Designing a Minibinder for an Eikenella Panacea Domain-Containing Protein

The target is a Panacea domain-containing protein from Eikenella, and the sequence used here may be just one domain of it.

Target sequence: MNDLAYVMAYFCKNYPHKNEISNARLTKMVYLADLFSIETRNIPITKIRWYFDNYGPYVDSIKNEAENNSIFKAIDDETIYGTPKLQIKLADNSLNLSNQSRDYDYILDKVIQETKHLNWNDFIRYVYNTNPVKQGHRYSYLNLNSAENHSKP

The site spans helices, strands and loops, with a mix of aromatic, polar and charged side chains. The binder is a 94-residue miniprotein.

Starting binder sequence: MSESDISPNDSPAQKRALRSLYEMGEHPEFAAAYRILKELRESGRLSVDEDGVVVFSSGRRFSMSELVELIREFLEKYGNNPELLEAFLRSLAS

Predicted starting complex, target first:
């Protein structure tokens, strides 16, 4: 299992509010995993080049992984505002990740712990308050490796 | 509209623009704008061309990035006023 698929599966399995794992939420959680990894290990977990798009950090590869890898299911659903969202879940919730555990699992746990109590608005605000986004320019690639990005929130 | 409403035959630029329009609805600050733009599209007063350009029935044209920034600037200037936002967005089609 490649690193992106593993991180996505880890969040789908271990995030306590599984019905809230949308493409948008999962994308931001993977962004935070790469950011936290750079902050603690000086290397990212994924090879994603994060882009500051219309709605924050973005990449197509998370949606593409969810649609093209049979361990996932992508399901049309709705937000609490009655607008569409794409839910992502494990096709089989009994998937065993413990035989594939990674030395960065503790970083994924930190992402879950920092975000699991936030409602959607507060979660988006949390992502926008990260240094790469605060110091970045919309419609350009985010710099996750800056020394200034090592500040803790 | 759902992710499945994007046609496999749409160009890559059309798909990207439609996906960005779809994602607008997931963000609470844009939810009202999304509903109005969706209604304009369903009534034929907004379309996305092969180059991913949003085209209003008036002939006004925007990239998705330009349209999102126009809405963001409006929201920053006028705040949460659904009636004023609706009038503004409908005026783009007239």
């Amino acid at each position: 299992m490649n690193d992106l698929a593993y991180v996505m599966a880890y969040f789908c399995k271990n995030y306590p509010h599984k019905n809230e794992i949308s493409n948008a939420r999962l994308t931001k959680m993977v962004y935070l995993a790469d950011l936290f990894s750079i902050e603690t290990r000086n290397i990212p977990i994924t090879k994603i080049r994060w882009y500051f798009d219309n709605y924050g950090p973005y990449v197509d590869s998370i949606k593409n992984e969810a649609e093209n890898n049979s361990i996932f299911k992508a399901i049309d659903d709705e937000t609490i505002y009655g607008t569409p969202k794409l839910q992502i879940k494990l096709a089989d919730n009994s998937l065993n990740l413990s035989n594939q555990s990674r030395d960065y699992d503790y970083i994924l746990d930190k992402v879950i712990q920092e975000t699991k109590h936030l409602n959607w608005n507060d979660f988006i605000r949390y992502v926008y308050n990260t240094n790469p986004v605060k110091q970045g320019h919309r419609y350009s690639y985010l710099n996750l490796n800056s020394a200034e990005n090592h500040s803790k929130p | 509209m759902s992710e499945s409403d994007i046609s496999p035959n749409d160009s890559p630029a059309q798909k990207r623009a439609l996906r960005s329009l779809y994602e607008m609805g997931e963000h609470p600050e844009f939810a009202a704008a999304y509903r109005i733009l969706k209604e304009l599209r369903e009534s034929g007063r907004l379309s996305v061309d092969e180059d991913g350009v949003v085209v209003f029935s008036s002939g006004r044209r925007f990239s998705m990035s330009e349209l999102v920034e126009l809405i963001r600037e409006f929201l920053e200037k006028y705040g949460n006023n659904p009636e004023l936002l609706e009038a503004f967005l409908r005026s783009l089609a007239s």

All structures and effects on binding come from structure prediction, so treat them as plausible estimates rather than measurements. Each mutant is made from the best design so far and compared with it. Mutations always refer to the binder.

1. Problem: What does E69N, in helix 3, do to the starting design?

Solution: Predicted binding is about the same, so the starting design stays. The binder's Glu69 forms a salt bridge with target Arg138, and both packs against and hydrogen-bonds to target Tyr139. Neutral asparagine gives up the salt bridge but keeps the tyrosine contacts, which suggests that the charge is dispensable here.

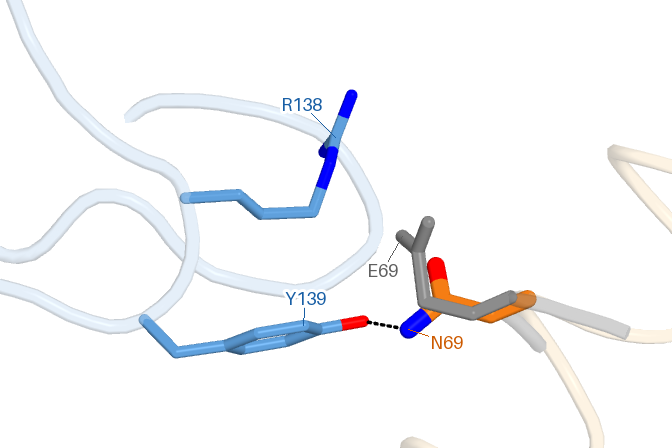
The E69N mutation near Arg138 and Tyr139, with the old side chain in gray, the new one in orange and target residues in blue. Here and below, any dashes link polar atoms that lie close in one sampled model; the discussion ignores those that don't recur across predictions.

2. Problem: How does A31K, in helix 2, affect the design?

Solution: It is predicted to weaken binding and is dropped. The binder's Ala31 only grazes target Thr83, while lysine reaches target Tyr81. Meanwhile, the binder's Tyr22 loses its hydrogen bond to the backbone of target Leu86. Fitting in a long, charged side chain may shift the neighboring interface.

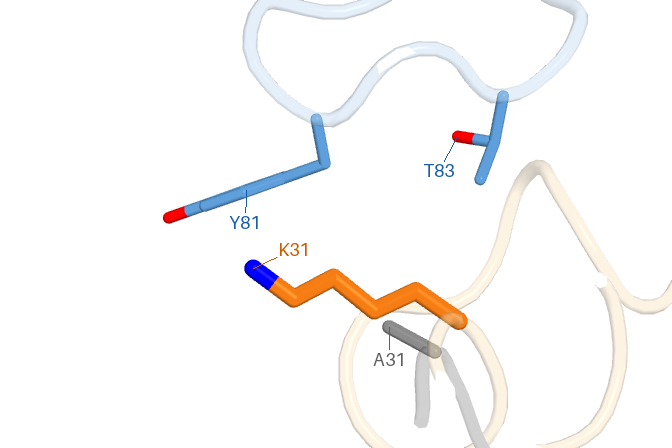
The A31K mutation with target Tyr81 and Thr83.

3. Problem: What happens when V68N places an amide in helix 3?

Solution: The mutation is expected to hurt, and valine stays. The binder's Val68 rests against target Asn54 and Tyr55. Asparagine still touches Asn54 but exchanges the packing on Tyr55 for a hydrogen bond. Burying an amide means stripping away its water, a cost the new bond probably does not repay.

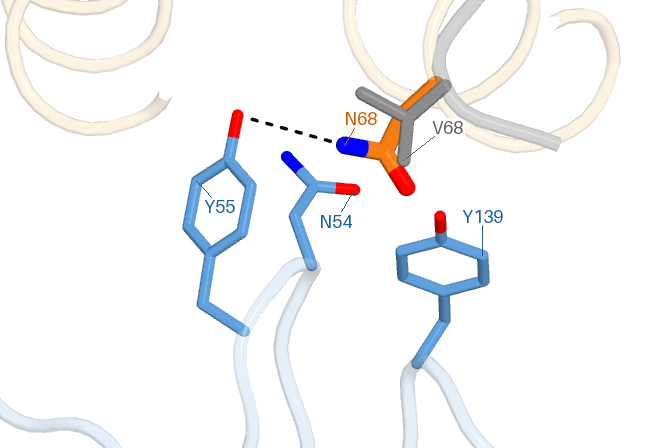
The V68N mutation with target Asn54, Tyr55 and Tyr139.

4. Problem: What is the effect of H27Y, in the loop between helices 1 and 2?

Solution: It is predicted to strengthen binding, and this mutant becomes the best design so far. The binder's His27 packs only against target Tyr55. Tyrosine keeps that contact, extends to target Ala24, Trp120 and Ile124, and hydrogen-bonds to target Lys28. A larger ring with a polar tip seems well matched to this mostly hydrophobic pocket, enough to outweigh the binder's Glu26 losing its hydrogen bond to the backbone of target Leu86.

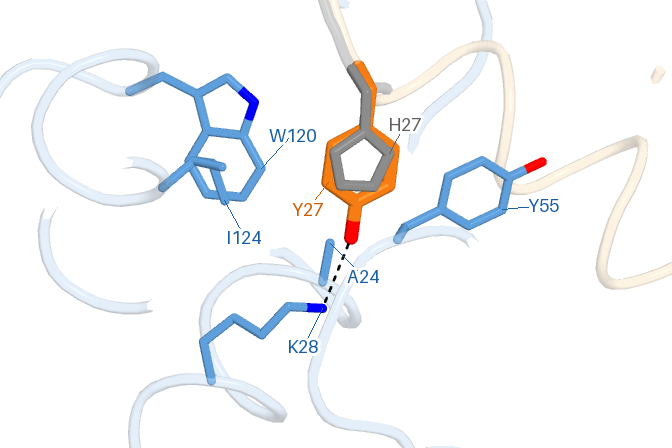
The H27Y mutation among target Ala24, Lys28, Tyr55, Trp120 and Ile124.

5. Problem: How does leucine compare at the same position, in Y27L?

Solution: Y27L is predicted to diminish binding greatly, so tyrosine stays. Leucine touches target Tyr55 and Trp120, but misses Ala24 and Ile124 and cannot hydrogen-bond to Lys28. Farther away, the binder's Glu3 loses its salt bridge to target Lys63, and its Glu69 stops packing on target Tyr139. Hydrophobicity alone appears insufficient: tyrosine's reach and hydroxyl probably both matter.

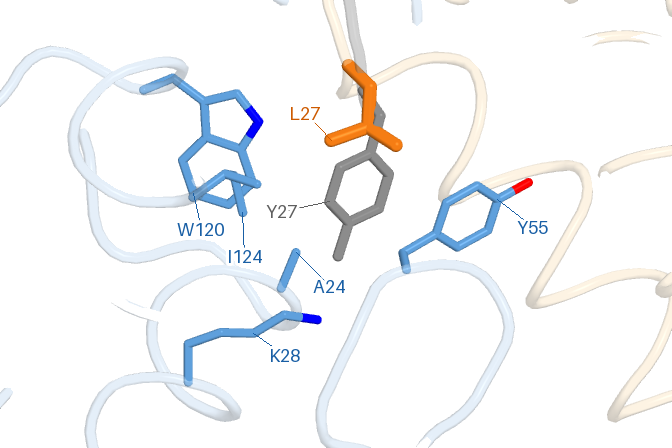
The Y27L mutation among target Ala24, Lys28, Tyr55, Trp120 and Ile124.

6. Problem: What follows from the charge reversal E23K in helix 1?

Solution: It is computed to be highly unfavorable and is discarded. The binder's Glu23 lies against target Tyr55, and lysine keeps this contact while adding target Tyr58. These contacts do not explain the result. One possibility is that positive charge is poorly suited to a site that includes target Lys28 and Lys63.

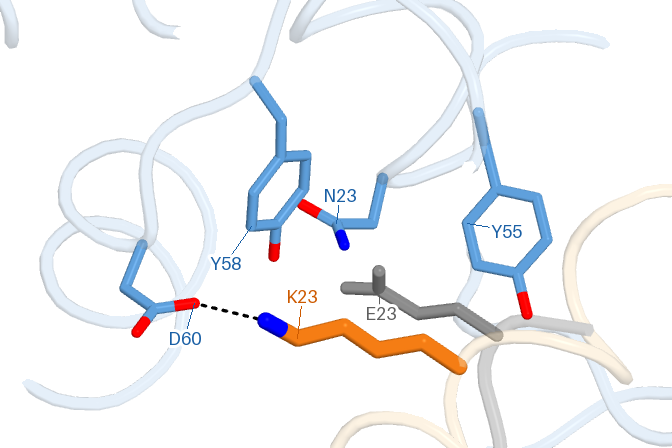
The E23K mutation with target Asn23, Tyr55, Tyr58 and Asp60.

7. Problem: What does E3D do in the loop at the binder's N-terminus?

Solution: Predicted binding hardly moves, and glutamate is retained. Either acid forms a salt bridge with target Lys63 while sitting near the like charge of target Glu67. The shorter aspartate loses the packing against Lys63, which apparently contributes little.

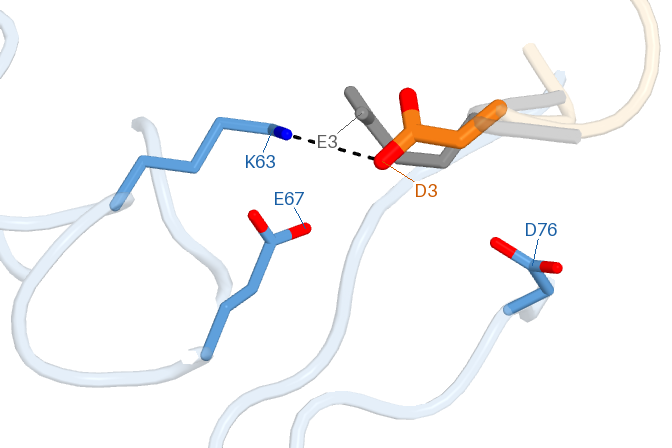
The E3D mutation with target Lys63, Glu67 and Asp76.

8. Problem: How does the design respond to R72L in helix 3?

Solution: The mutation is predicted to weaken binding and is not kept. The binder's Arg72 hydrogen-bonds to the backbone of target Asn54, despite lying near the positive target Arg138. Leucine removes that repulsion but loses the bond and merely brushes Arg138. The binder's Glu69 also loses its salt bridge to Arg138 and hydrogen bond to target Tyr139. Gains elsewhere, for the binder's Glu26 and Pro28, do not seem to compensate.

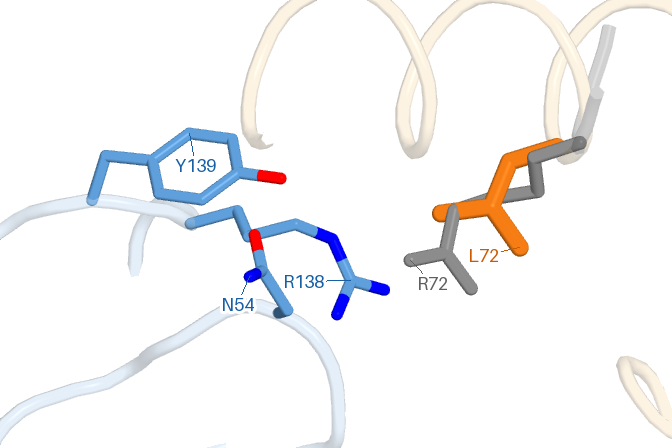
The R72L mutation with target Asn54, Arg138 and Tyr139.

9. Problem: What comes of R35S in helix 2?

Solution: It is computed to be roughly neutral, and the best design so far is unchanged. The binder's Arg35 donates a hydrogen bond to the backbone of target Tyr81, whereas serine makes only glancing contact with target Thr83. Water may readily replace this particular bond.

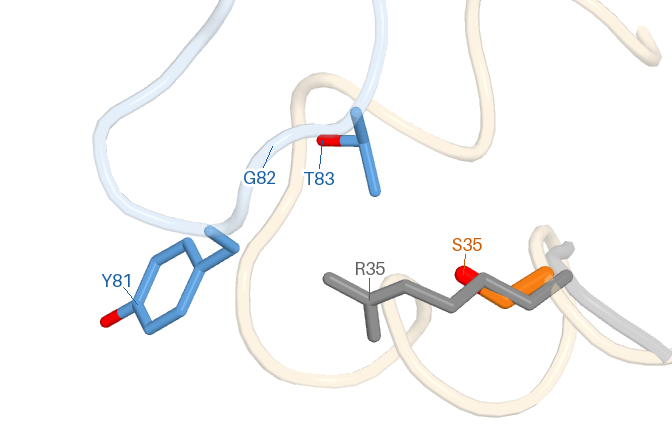
The R35S mutation with target Tyr81, Gly82 and Thr83.

10. Problem: What happens when E26D shortens the acid at the end of helix 1?

Solution: This is expected to hurt, so glutamate remains. The binder's Glu26 packs against target Lys85, and its backbone hydrogen-bonds to target Trp120. Aspartate loses both interactions and lies against target Ala24 instead. Since the charge is the same, side-chain length or local backbone geometry is the likely cause.

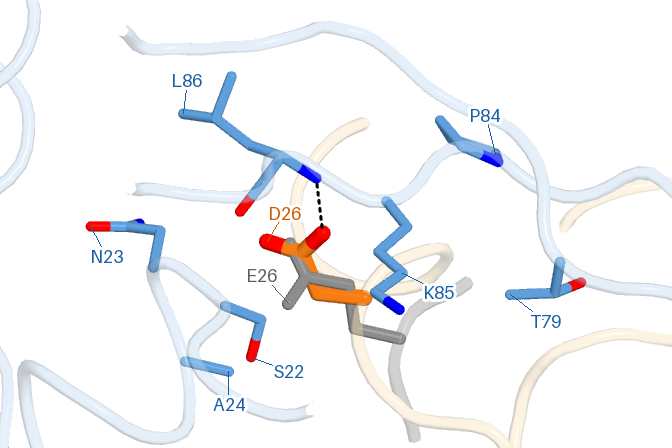
The E26D mutation with nearby target residues, including Ser22, Ala24, Lys85 and Leu86.

11. Problem: How does G25M, also in helix 1, fare?

Solution: It is predicted to weaken binding sharply and is rejected. The backbone of the binder's Gly25 hydrogen-bonds to target Thr83. Methionine loses that bond and scarcely meets the threonine. Packing also disappears between binder Glu23 and target Tyr55, binder Glu26 and target Lys85, and binder Tyr34 and target Pro84. Glycine probably permits a close approach, or a backbone shape, that methionine cannot.

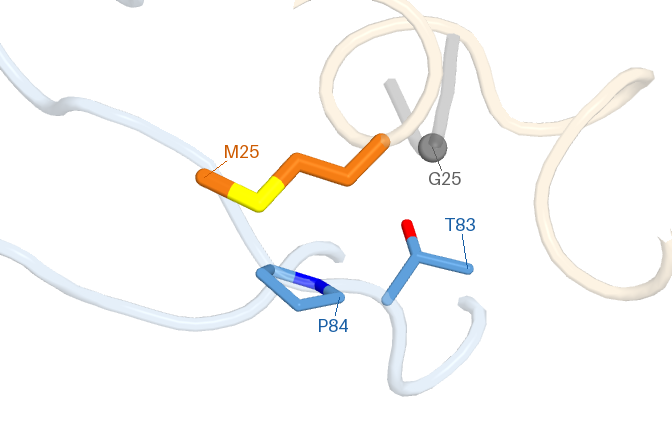
The G25M mutation beside target Thr83 and Pro84.

12. Problem: What does exchanging aromatic rings with Y34W do in helix 2?

Solution: No real change in binding is predicted, so tyrosine stays. Both rings lie against target Thr83 and Pro84. Tryptophan finds no new partner, suggesting that tyrosine already covers this patch adequately.

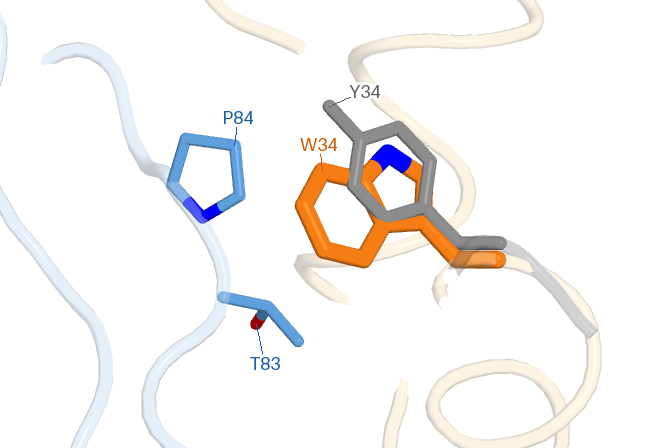
The Y34W mutation beside target Thr83 and Pro84.

13. Problem: What is the effect of P28F at the start of helix 2?

Solution: The computed effect is negligible, and proline is kept. The binder's Pro28 packs against target Tyr81 and Trp120. Phenylalanine keeps only Tyr81, and the binder's Met24 loses its packing on target Tyr55. The larger ring's contact with Tyr81 may offset these losses.

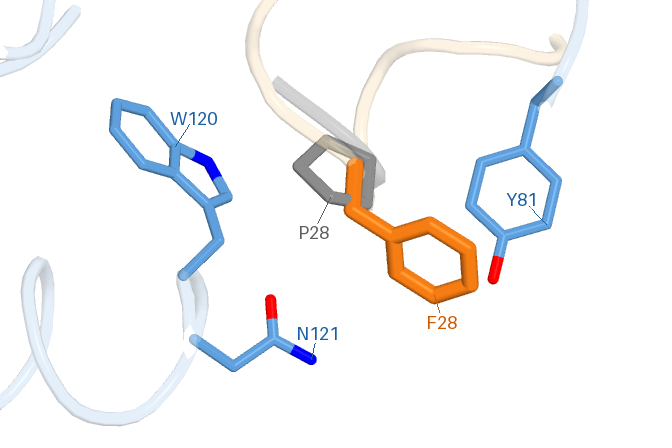
The P28F mutation with target Tyr81, Trp120 and Asn121.

14. Problem: How does S65Y, in helix 3, change the design?

Solution: It is computed to be unfavorable and is set aside. Serine and tyrosine both pack against target Tyr139, so the contacts offer no clear explanation. The ring may add crowding without reaching another partner.

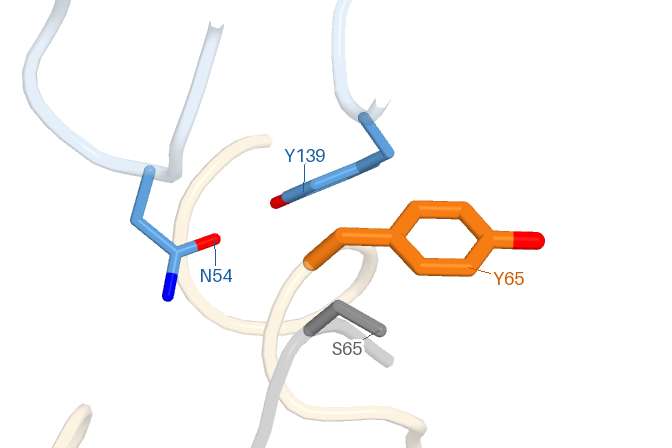
The S65Y mutation with target Asn54 and Tyr139.

15. Problem: What does R19W do in helix 1?

Solution: It is predicted to boost binding greatly, and the mutant, now H27Y/R19W, becomes the best design so far. The binder's Arg19 puts positive charge close to target Lys63. Tryptophan instead packs against target Asn23, Lys63 and Leu86 and hydrogen-bonds to target Tyr58. The binder's Glu26 also gains a hydrogen bond to target Ser22. Relief of repulsion and the broad ring's fit probably both contribute, though this mutant cannot separate them.

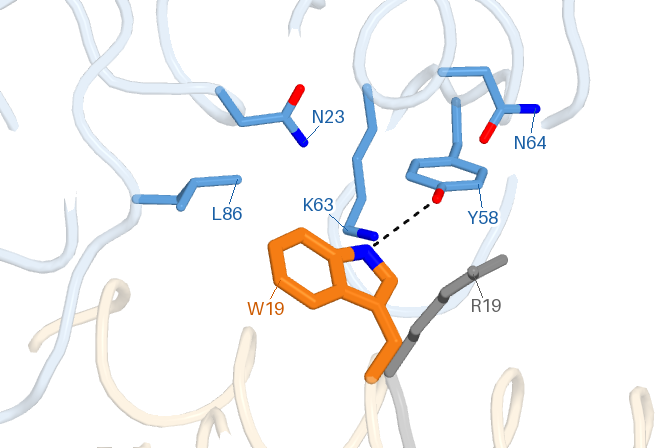
The R19W mutation with target Asn23, Tyr58, Lys63, Asn64 and Leu86.

16. Problem: What happens with S63T, in the loop before helix 3?

Solution: Binding is expected to stay much the same, and serine is retained. Neither residue makes lasting contact with the target, so the added methyl group presumably has little to act on.

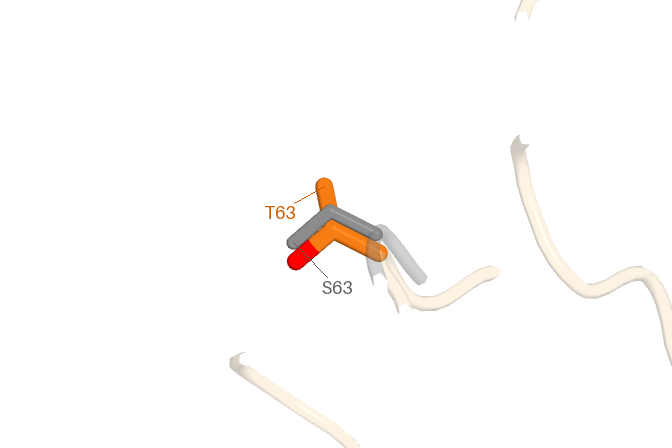
The S63T mutation, with no target residue near enough to be drawn.

17. Problem: How does the polar substitution R72Q in helix 3 perform?

Solution: It is predicted to diminish binding, so arginine stays. Glutamine only skims target Asn54 and Arg138 and fails to keep the hydrogen bond to the Asn54 backbone. As with leucine, the binder's Glu69 loses its salt bridge to Arg138 and hydrogen bond to target Tyr139. Together, these mutants suggest that arginine both reaches the target backbone and holds Glu69 in position.

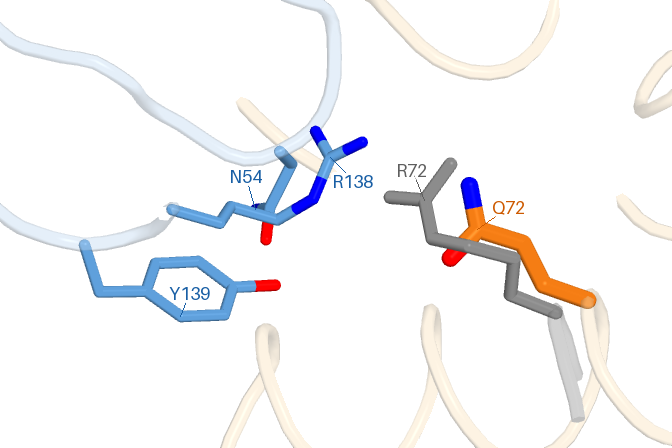
The R72Q mutation with target Asn54, Arg138 and Tyr139.

The best design overall is H27Y/R19W. It is predicted to bind far better than the starting design, and its interface is modelled with confidence.

Final binder sequence: MSESDISPNDSPAQKRALWSLYEMGEYPEFAAAYRILKELRESGRLSVDEDGVVVFSSGRRFSMSELVELIREFLEKYGNNPELLEAFLRSLAS

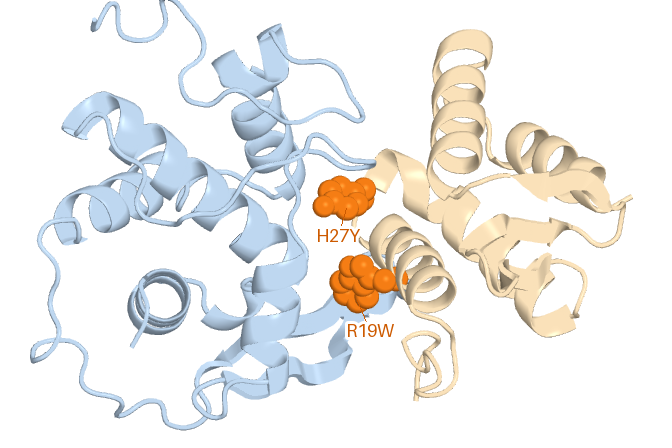
The final complex, with the target in pale blue, the binder in pale orange and the side chains changed by H27Y/R19W as orange spheres.

What does this target want from a binder? The predictions favor large aromatic residues with a hydrogen-bonding group at binder positions 19 and 27. Tryptophan at 19 lies against target Asn23, Lys63 and Leu86 and bonds to Tyr58. Tyrosine at 27 fits among target Tyr55, Trp120 and Ile124 and bonds to Lys28.

Around these, the predictions favor glycine at binder position 25, glutamate at 23 and 26, nonpolar valine at 68, small serine at 65 and alanine at 31, and arginine at 72 to reach the backbone of target Asn54. In the final model, the binder's Arg16 also forms salt bridges with target Asp53 and Asp60, and its Ser20, Tyr22 and Phe30 contact the target, though none of these is tested by mutation. Binder positions 3, 28, 34, 35, 63 and 69 tolerate the substitutions tried.

The predictions most strongly disfavor bulk at binder position 25, leucine at 27 and lysine at 23. They also argue against arginine at 19, lysine at 31, a shorter acid at 26, a large ring at 65, an amide at 68, and leucine or glutamine at 72.